A tryptophan on a short helical stretch near the C-terminus was the most distinctive residue at this site on the target, an IrrE N-terminal-like domain-containing protein, possibly represented by a single domain. The binder was a nanobody, numbered sequentially along its chain. All structures and effects on binding described here came from a model's predictions, not from experiments.

Target sequence: MYHPWRHARDLGLAIEFVNGLRPRGTYAAGLVQIRAGLSQRERRVVLAHEIVHCERGDDGIACSRWHLQKRERAVHLTAARRLLPIEEIIAAQHEPDPAIALWVDDYTLALRMRHLDPHERRQLDLATDEWRIA

Starting nanobody: QVQLQESGGGLVQPGGSLRLSCIASGRTSSLSTMGWFRQVPGKERTFVSGIHLSLGYPYYVNSVKGRFTISRDRAKNTVYLQMNSLKPEDTAVYYCAALDHARERIYWGQGTQVTVSS

Predicted structure:
């Protein structure tokens, strides 16, 4: 299981909770800021997202707003793949609320599900074969 | 405990389209997957398409990929099967099914006839 809080510690990141932060999270110069008042599931997702920015070296880098939006989607998908390995999705597939069981939000789960590769699709399809034969 | 009501079957010419609906009622909170099976007289019921209600992930038997689209409306506990480019081979009774994995139980609708003939 991916543990973003441990990963942030291993990277030497400082984490700060900020009232009224306009985005849900930010990264710059070894500091992750997370909007105060988010749920624990939301905080986990936000931290995983900002760790990817750290790894990419995105702090203080000037880019167009168009490129920044593209970057945010790619960054979040990278985080979603870490938060949601296909094996854990398969284990949670029959939960009434899989996002709760997987400790993510609905958006992150939906994004992950739209970007399954062919191998992952095959794994998920095989996991449901008994239902299909009935 | 769970009741399934299908609608939308009928007679259509080859190449035509139909849209099946299935509404789940009763104790639906434990349902994880809903979908469609079909049965030709004298043969076993076979899988057509399913969708994870919470995940939104659709899946299909190969013979209907590209022609059929399953979708769900979580607020209405309803699944739909849009059937396009229908072939005579698609003629069958179509049954809605809902999986309660925790109770290891599948609930079945009463079926709706789909007939594709010239």

At the start, the target's Trp131 lay against the nanobody's Thr33 in CDR1, Phe37 and Phe47 in the framework, and Leu99 and Ile106 in CDR3. CDR2 reached from the target's Gln93 and Pro98 across to Met113 and Asp125. Each step was compared with the baseline, the best design up to that point.

The first step changed histidine 52 to lysine and leucine 55 to isoleucine, both in CDR2. His52 had rested against the target's Gln93, and Leu55 against Ile89, Gln93, Pro98, Leu109 and Met113. Predicted binding improved, and the pair became the baseline. Lys52 hydrogen-bonded to Gln93, touched Thr128 and formed a salt bridge with Glu130, which also gained hydrogen bonds from the nanobody's Thr33 and Tyr59. Ile55 kept only Gln93, Pro98 and Met113. The polar network around Glu130 was a plausible source of the gain, although the mutations were not tested separately.

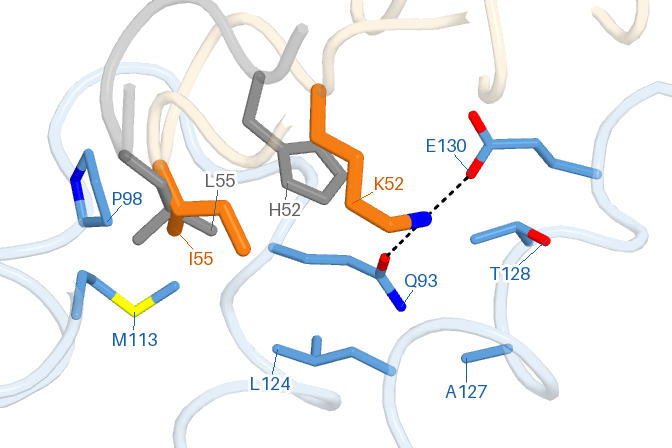
Histidine 52 to lysine and leucine 55 to isoleucine near Gln93, Pro98, Met113 and Glu130, with old side chains gray, new ones orange and target residues blue. Each close-up shows one of several predicted models, with close polar atoms joined by dashes; the text goes by what most predictions agree on, which may be fewer bonds.

Next came tyrosine 57 to valine in CDR2, with leucine 99 to threonine in CDR3. Tyr57 had packed against the target's Met113, Leu116 and Leu124 while hydrogen-bonding to Asp125 and the Arg121 backbone. Leu99 had touched Glu130, Trp131 and Ile133. Predicted binding was sharply reduced, and the model could not place the nanobody reliably. Both replacements removed hydrophobic surface, and valine lacks tyrosine's hydroxyl, so either could have been responsible.

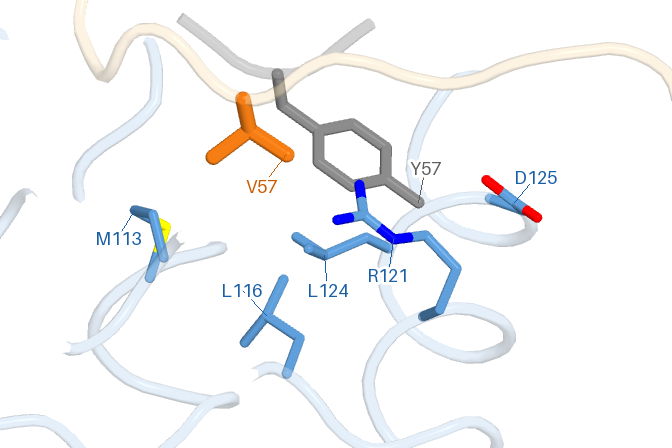
Tyrosine 57 to valine, with the target's Met113, Leu116, Arg121, Leu124 and Asp125.

Tyrosine 57 to lysine was then paired with isoleucine 106 to threonine. Tyr57 held the same contacts, and Ile106 in CDR3 lay against the target's Trp131 and Ile133. The result was a large reduction in predicted binding, with no dependable pose. Lysine might have paired with Asp125, but it was probably a poor substitute for a ring on a greasy patch, and threonine offered Trp131 less nonpolar surface.

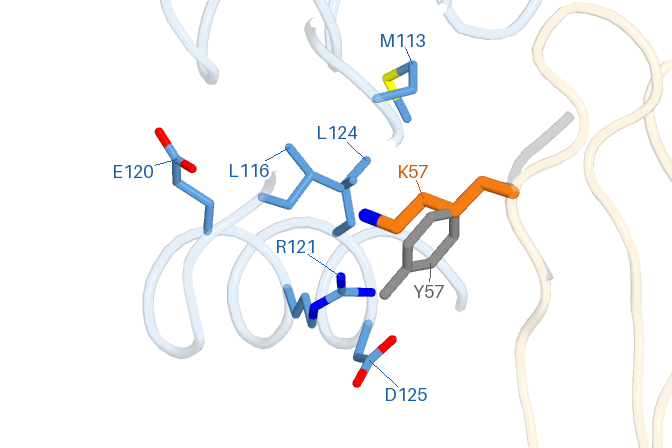
Tyrosine 57 to lysine, overlaid on the baseline pose near the target's Met113, Leu116, Leu124 and Asp125.

Serine 54 to glutamate altered a single CDR2 residue that had touched the target's Pro98. This greatly reduced predicted binding and left the pose uncertain. A longer, charged side chain may have crowded the adjacent target loop or been repelled by its Glu95.

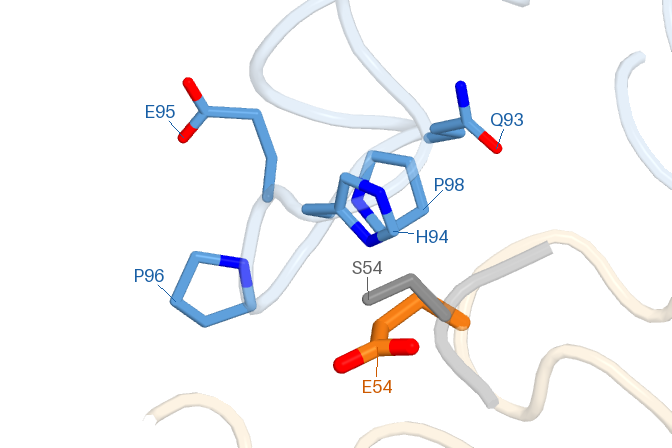
Serine 54 to glutamate beside the target's His94, Glu95, Pro96 and Pro98.

The following step combined lysine 52 to tyrosine with histidine 101 to arginine. Lys52 had linked the target's Gln93, Thr128 and Glu130, while His101 in CDR3 had leaned on His94. Predicted binding was reduced. Tyr52 touched Gln93, His94 and Ala127 and hydrogen-bonded to the Leu124 backbone, and Arg101 took over the salt bridge to Glu130. Supplying that charge from elsewhere apparently did not replace the lysine's network, though either mutation could have carried the cost.

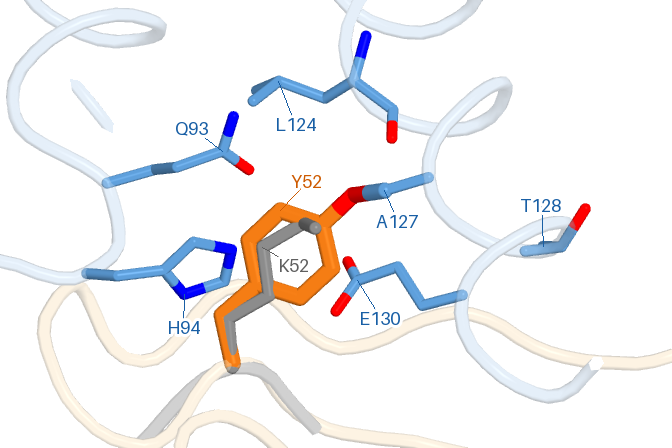
Lysine 52 to tyrosine among the target's Gln93, His94, Leu124, Ala127 and Glu130.

Glycine 35 to alanine in CDR1 was tried with glutamate 104 to arginine in CDR3. Gly35 had only grazed the target's Trp131, and Glu104 had touched Ile133. Predicted binding was essentially unchanged, so the baseline stayed. Ala35 packed against Trp131, and Arg104 still met Ile133. The tolerated charge reversal suggested that position 104 made its contact through the nonpolar part of its side chain.

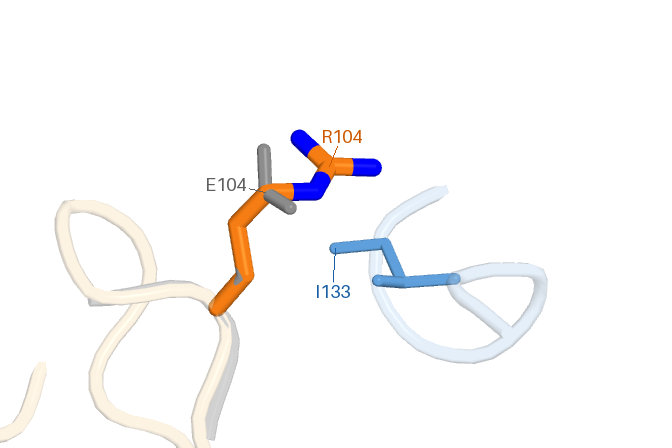
Glutamate 104 to arginine beside the target's Ile133, with the baseline nanobody overlaid on the new pose.

Another step changed threonine 33 to arginine and leucine 99 to tyrosine. Both old residues had touched the target's Glu130 and Trp131, with Thr33 hydrogen-bonding to Glu130 and Leu99 also reaching Ile133. Together the mutations reduced predicted binding. Both newcomers still met Trp131, and Arg33 formed a salt bridge with Asp129. However, Glu130 lost its bonds to the nanobody's residues 33, 52 and 59, so the larger side chains seemed to have traded a whole network for an isolated ion pair.

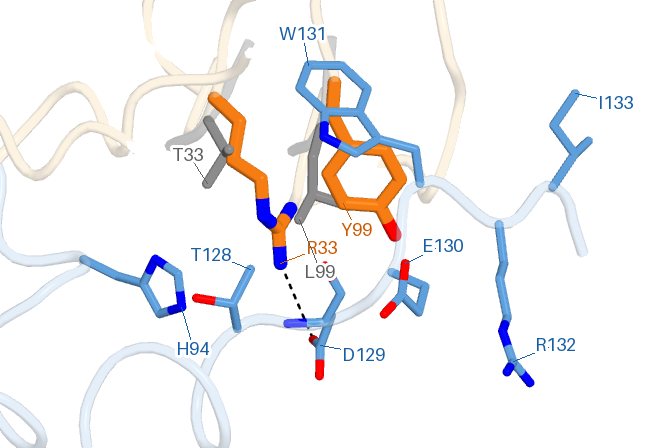
Threonine 33 to arginine and leucine 99 to tyrosine around the target's Asp129, Glu130, Trp131 and Ile133.

Proline 58 to glycine in CDR2 came with histidine 101 to leucine. Pro58 had made no consistent contact with the target, and His101 had rested on His94. This time predicted binding improved, and both mutations joined the baseline. Leu101 touched Glu130 as well as His94, while the nanobody's Ser54 reached His94 and its Ile106 reached Ala134. Gly58 made no lasting contact either. Better packing by leucine, a more relaxed CDR2 backbone, or both could have explained the gain.

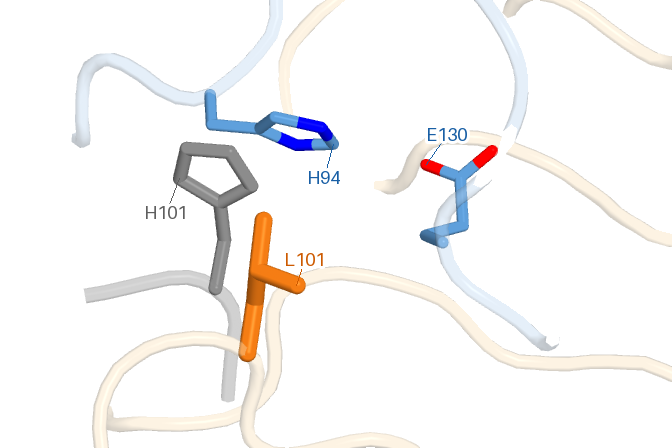
Histidine 101 to leucine, with the target's His94 and Glu130.

Glycine 50 to phenylalanine put a ring on a CDR2 position that had just brushed the target's Trp131. Predicted binding was reduced by a wide margin. Phe50 did pack against Trp131, but the pose shifted, the nanobody's Phe47 lost that tryptophan, and its Tyr59 lost the hydrogen bond to Glu130. The ring probably took up space that Trp131 needed.

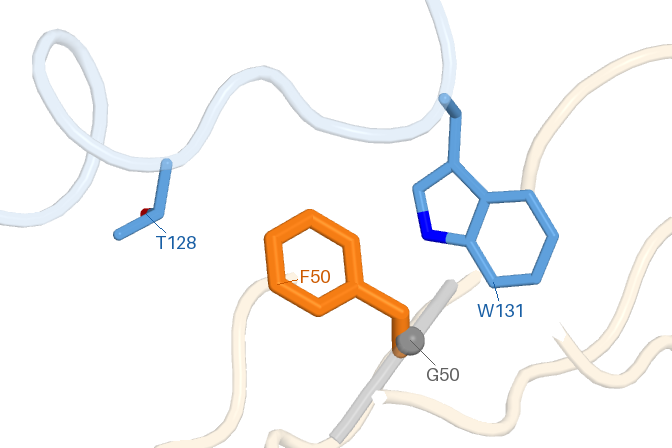
Glycine 50 to phenylalanine near the target's Thr128 and Trp131.

Tyrosine 57 to histidine was combined with isoleucine 106 to lysine. Tyr57 had covered the target's Met113, Leu116, Arg121 and Leu124 and bonded to Asp125 and the Arg121 backbone. Ile106 had touched Trp131, Ile133 and Ala134. A steep reduction in predicted binding followed. His57 kept only Leu124 and the Asp125 hydrogen bond. Lys106 still touched Trp131 and bonded to the backbone of Trp131 and Ile133, but no longer packed against Ile133 or Ala134. The new polar contacts apparently could not repay the lost packing.

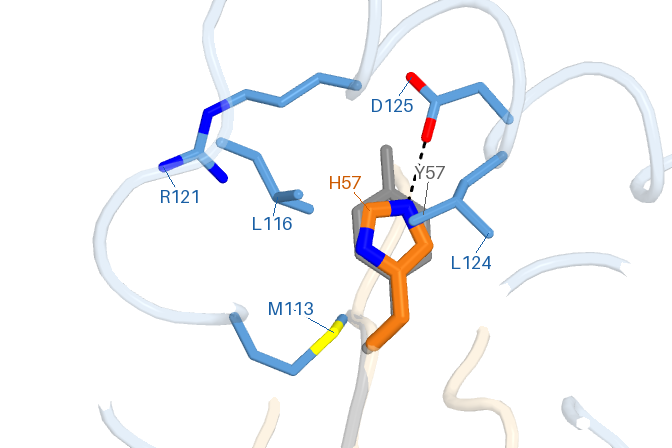
Tyrosine 57 to histidine, with the target's Met113, Leu116, Arg121, Leu124 and Asp125.

Serine 32 to threonine added a methyl group to a CDR1 residue in faint contact with the target's His94. It left predicted binding about the same and was not kept. Thr32 packed against His94 while the nanobody's Leu101 lost that contact, so one partner may simply have replaced another.

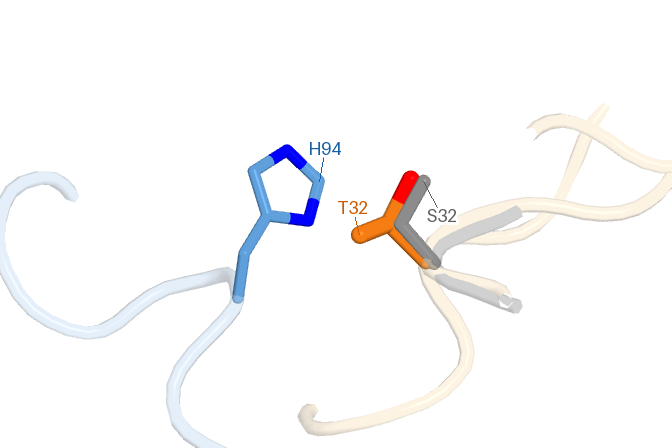
Serine 32 to threonine next to the target's His94.

The next step joined glycine 50 to asparagine with lysine 52 to aspartate. Gly50 lay at the edge of the target's Trp131, and Lys52 bonded to Gln93, Thr128 and Glu130. Predicted binding was heavily reduced, and no convincing complex emerged. Aspartate could have repelled Glu130 and asparagine could have crowded Trp131, but this step could not distinguish the two.

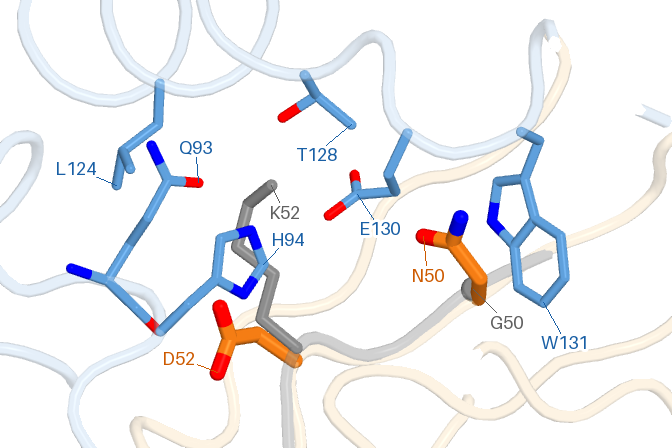
Glycine 50 to asparagine and lysine 52 to aspartate, overlaid on the baseline pose near the target's Gln93, Thr128, Glu130 and Trp131.

Glycine 58 to arginine was tested with alanine 97 to threonine. Gly58 had no stable partner on the target, whereas Ala97 in CDR3 sat against Trp131. With these mutations, predicted binding was much reduced and the pose became unreliable. A branched threonine may have obstructed the tryptophan, or arginine may have altered the shape of CDR2.

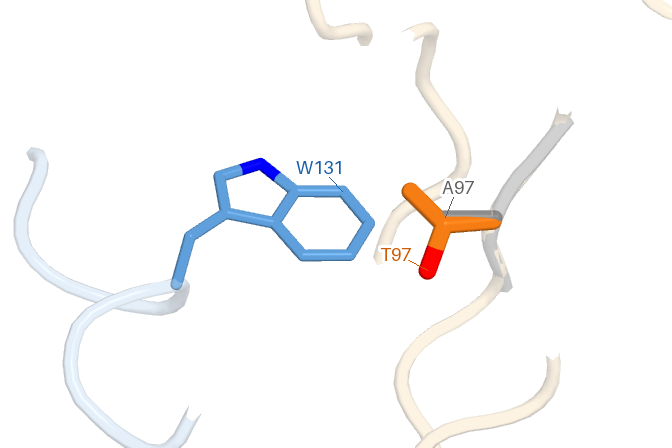
Alanine 97 to threonine, overlaid on the baseline pose beside the target's Trp131.

Glycine 50 to asparagine was then made alone, at the same glancing contact with the target's Trp131. Predicted binding was drastically reduced, with no trustworthy pose. Asparagine was therefore enough to cause such a loss without Asp52. Since both a polar and an aromatic side chain had fared badly here, lack of room was the likeliest explanation.

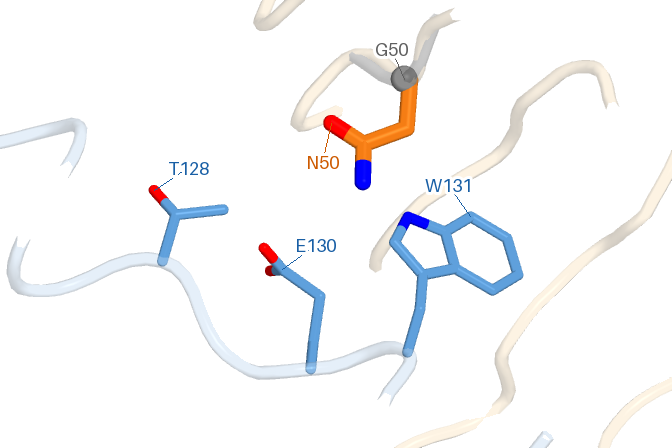
Glycine 50 to asparagine, overlaid on the baseline pose near the target's Thr128, Glu130 and Trp131.

Serine 54 to glycine removed a side chain from a residue that had touched the target's His94 and Pro98 and hydrogen-bonded to the Glu95 backbone. Predicted binding improved, making this the new baseline. Gly54 only skimmed Glu95, Pro96 and Pro98. The nanobody's framework Arg74 gained a hydrogen bond to the Pro96 backbone, while its Leu101 lost Glu130. That Arg74 bond had also appeared in variants that were no better, so the contacts did not fully explain the gain. Together with the glutamate result, it suggested that less bulk suited this spot.

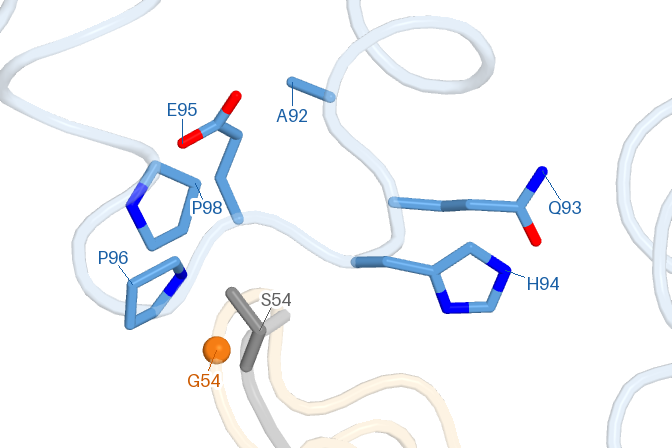
Serine 54 to glycine beside the target's His94, Glu95, Pro96 and Pro98.

Lysine 52 to arginine was paired with glycine 54 to serine. Lys52 had bonded to the target's Gln93, Thr128 and Glu130, and Gly54 had lightly touched the loop around Pro96. The pair strongly reduced predicted binding, and the model found no secure pose. Because Ser54 merely restored the previous baseline, which had docked well, the loss of the pose pointed to arginine. Its broad guanidinium group probably could not fit where lysine's compact amine had, despite the shared charge.

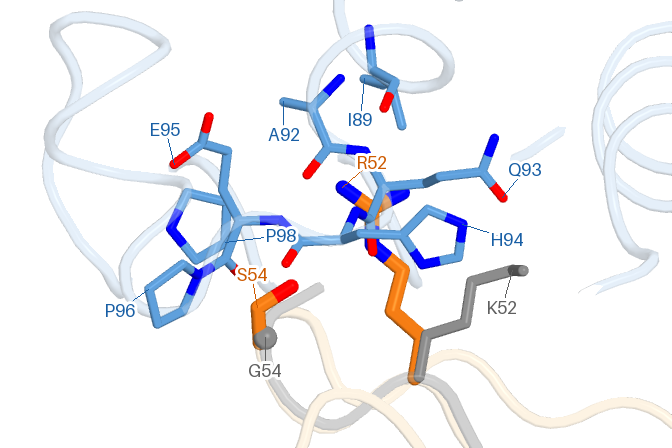
Lysine 52 to arginine and glycine 54 to serine, overlaid on the baseline pose near the target's Gln93, His94, Glu95 and Pro98.

Isoleucine 55 to valine was made with tyrosine 57 to asparagine. Ile55 had packed against the target's Gln93, Pro98 and Met113, and Tyr57 had spanned Met113, Leu116 and Leu124 with its hydrogen bonds intact. Predicted binding was severely reduced, with no clear placement of the nanobody. Shortening both side chains probably uncovered the hydrophobic patch around Met113.

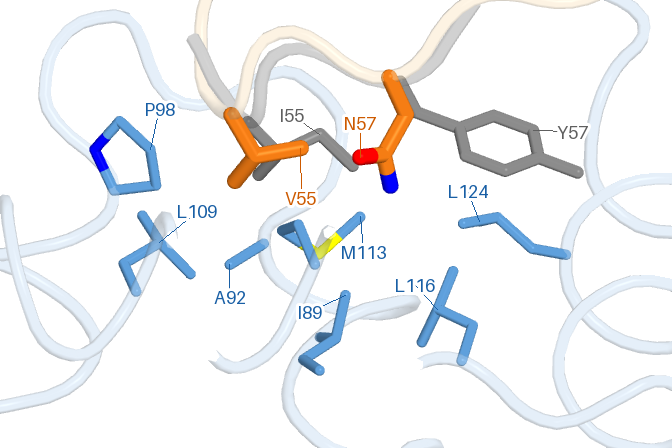
Isoleucine 55 to valine and tyrosine 57 to asparagine, overlaid on the baseline pose near the target's Pro98, Met113, Leu116 and Leu124.

The best design overall carried histidine 52 to lysine, serine 54 to glycine, leucine 55 to isoleucine, proline 58 to glycine and histidine 101 to leucine. Its predicted binding was greatly improved over the start, and its interface was modelled with confidence.

Final nanobody: QVQLQESGGGLVQPGGSLRLSCIASGRTSSLSTMGWFRQVPGKERTFVSGIKLGIGYGYYVNSVKGRFTISRDRAKNTVYLQMNSLKPEDTAVYYCAALDLARERIYWGQGTQVTVSS

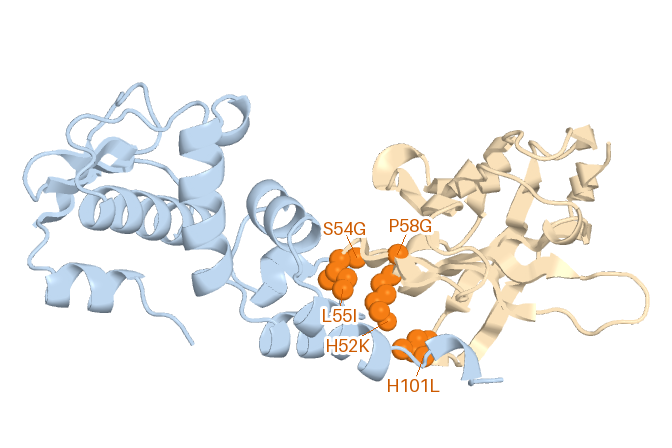
The final complex, with the target pale blue, the nanobody pale orange and side chains that differ from the start as orange spheres.

The predictions favored a roomy, largely hydrophobic cradle for the target's Trp131, lined by the nanobody's Phe37, Phe47, Tyr59, Leu99 and Ile106, with glycine at 50 and a small alanine at 97. For the target's Glu130, they favored a salt bridge from Lys52, which also bonded to Gln93 and Thr128, supported by hydrogen bonds from Thr33 and Tyr59. The target's Met113 patch suited an aliphatic residue at 55 and tyrosine at 57, whose ring offered packing and whose hydroxyl could reach Asp125. Every variant lacking that tyrosine did far worse, although each carried a second mutation.

Along the target's loop from Gln93 to Pro96, the predictions preferred glycine at nanobody position 54, and leucine at 101 together with glycine at 58. Positions 32, 35 and 104 tolerated the mutations tried. The predictions argued against added bulk at 50, glutamate at 54, replacing Lys52 even with arginine, and giving up hydrophobic packing or the Glu130 network for isolated polar contacts.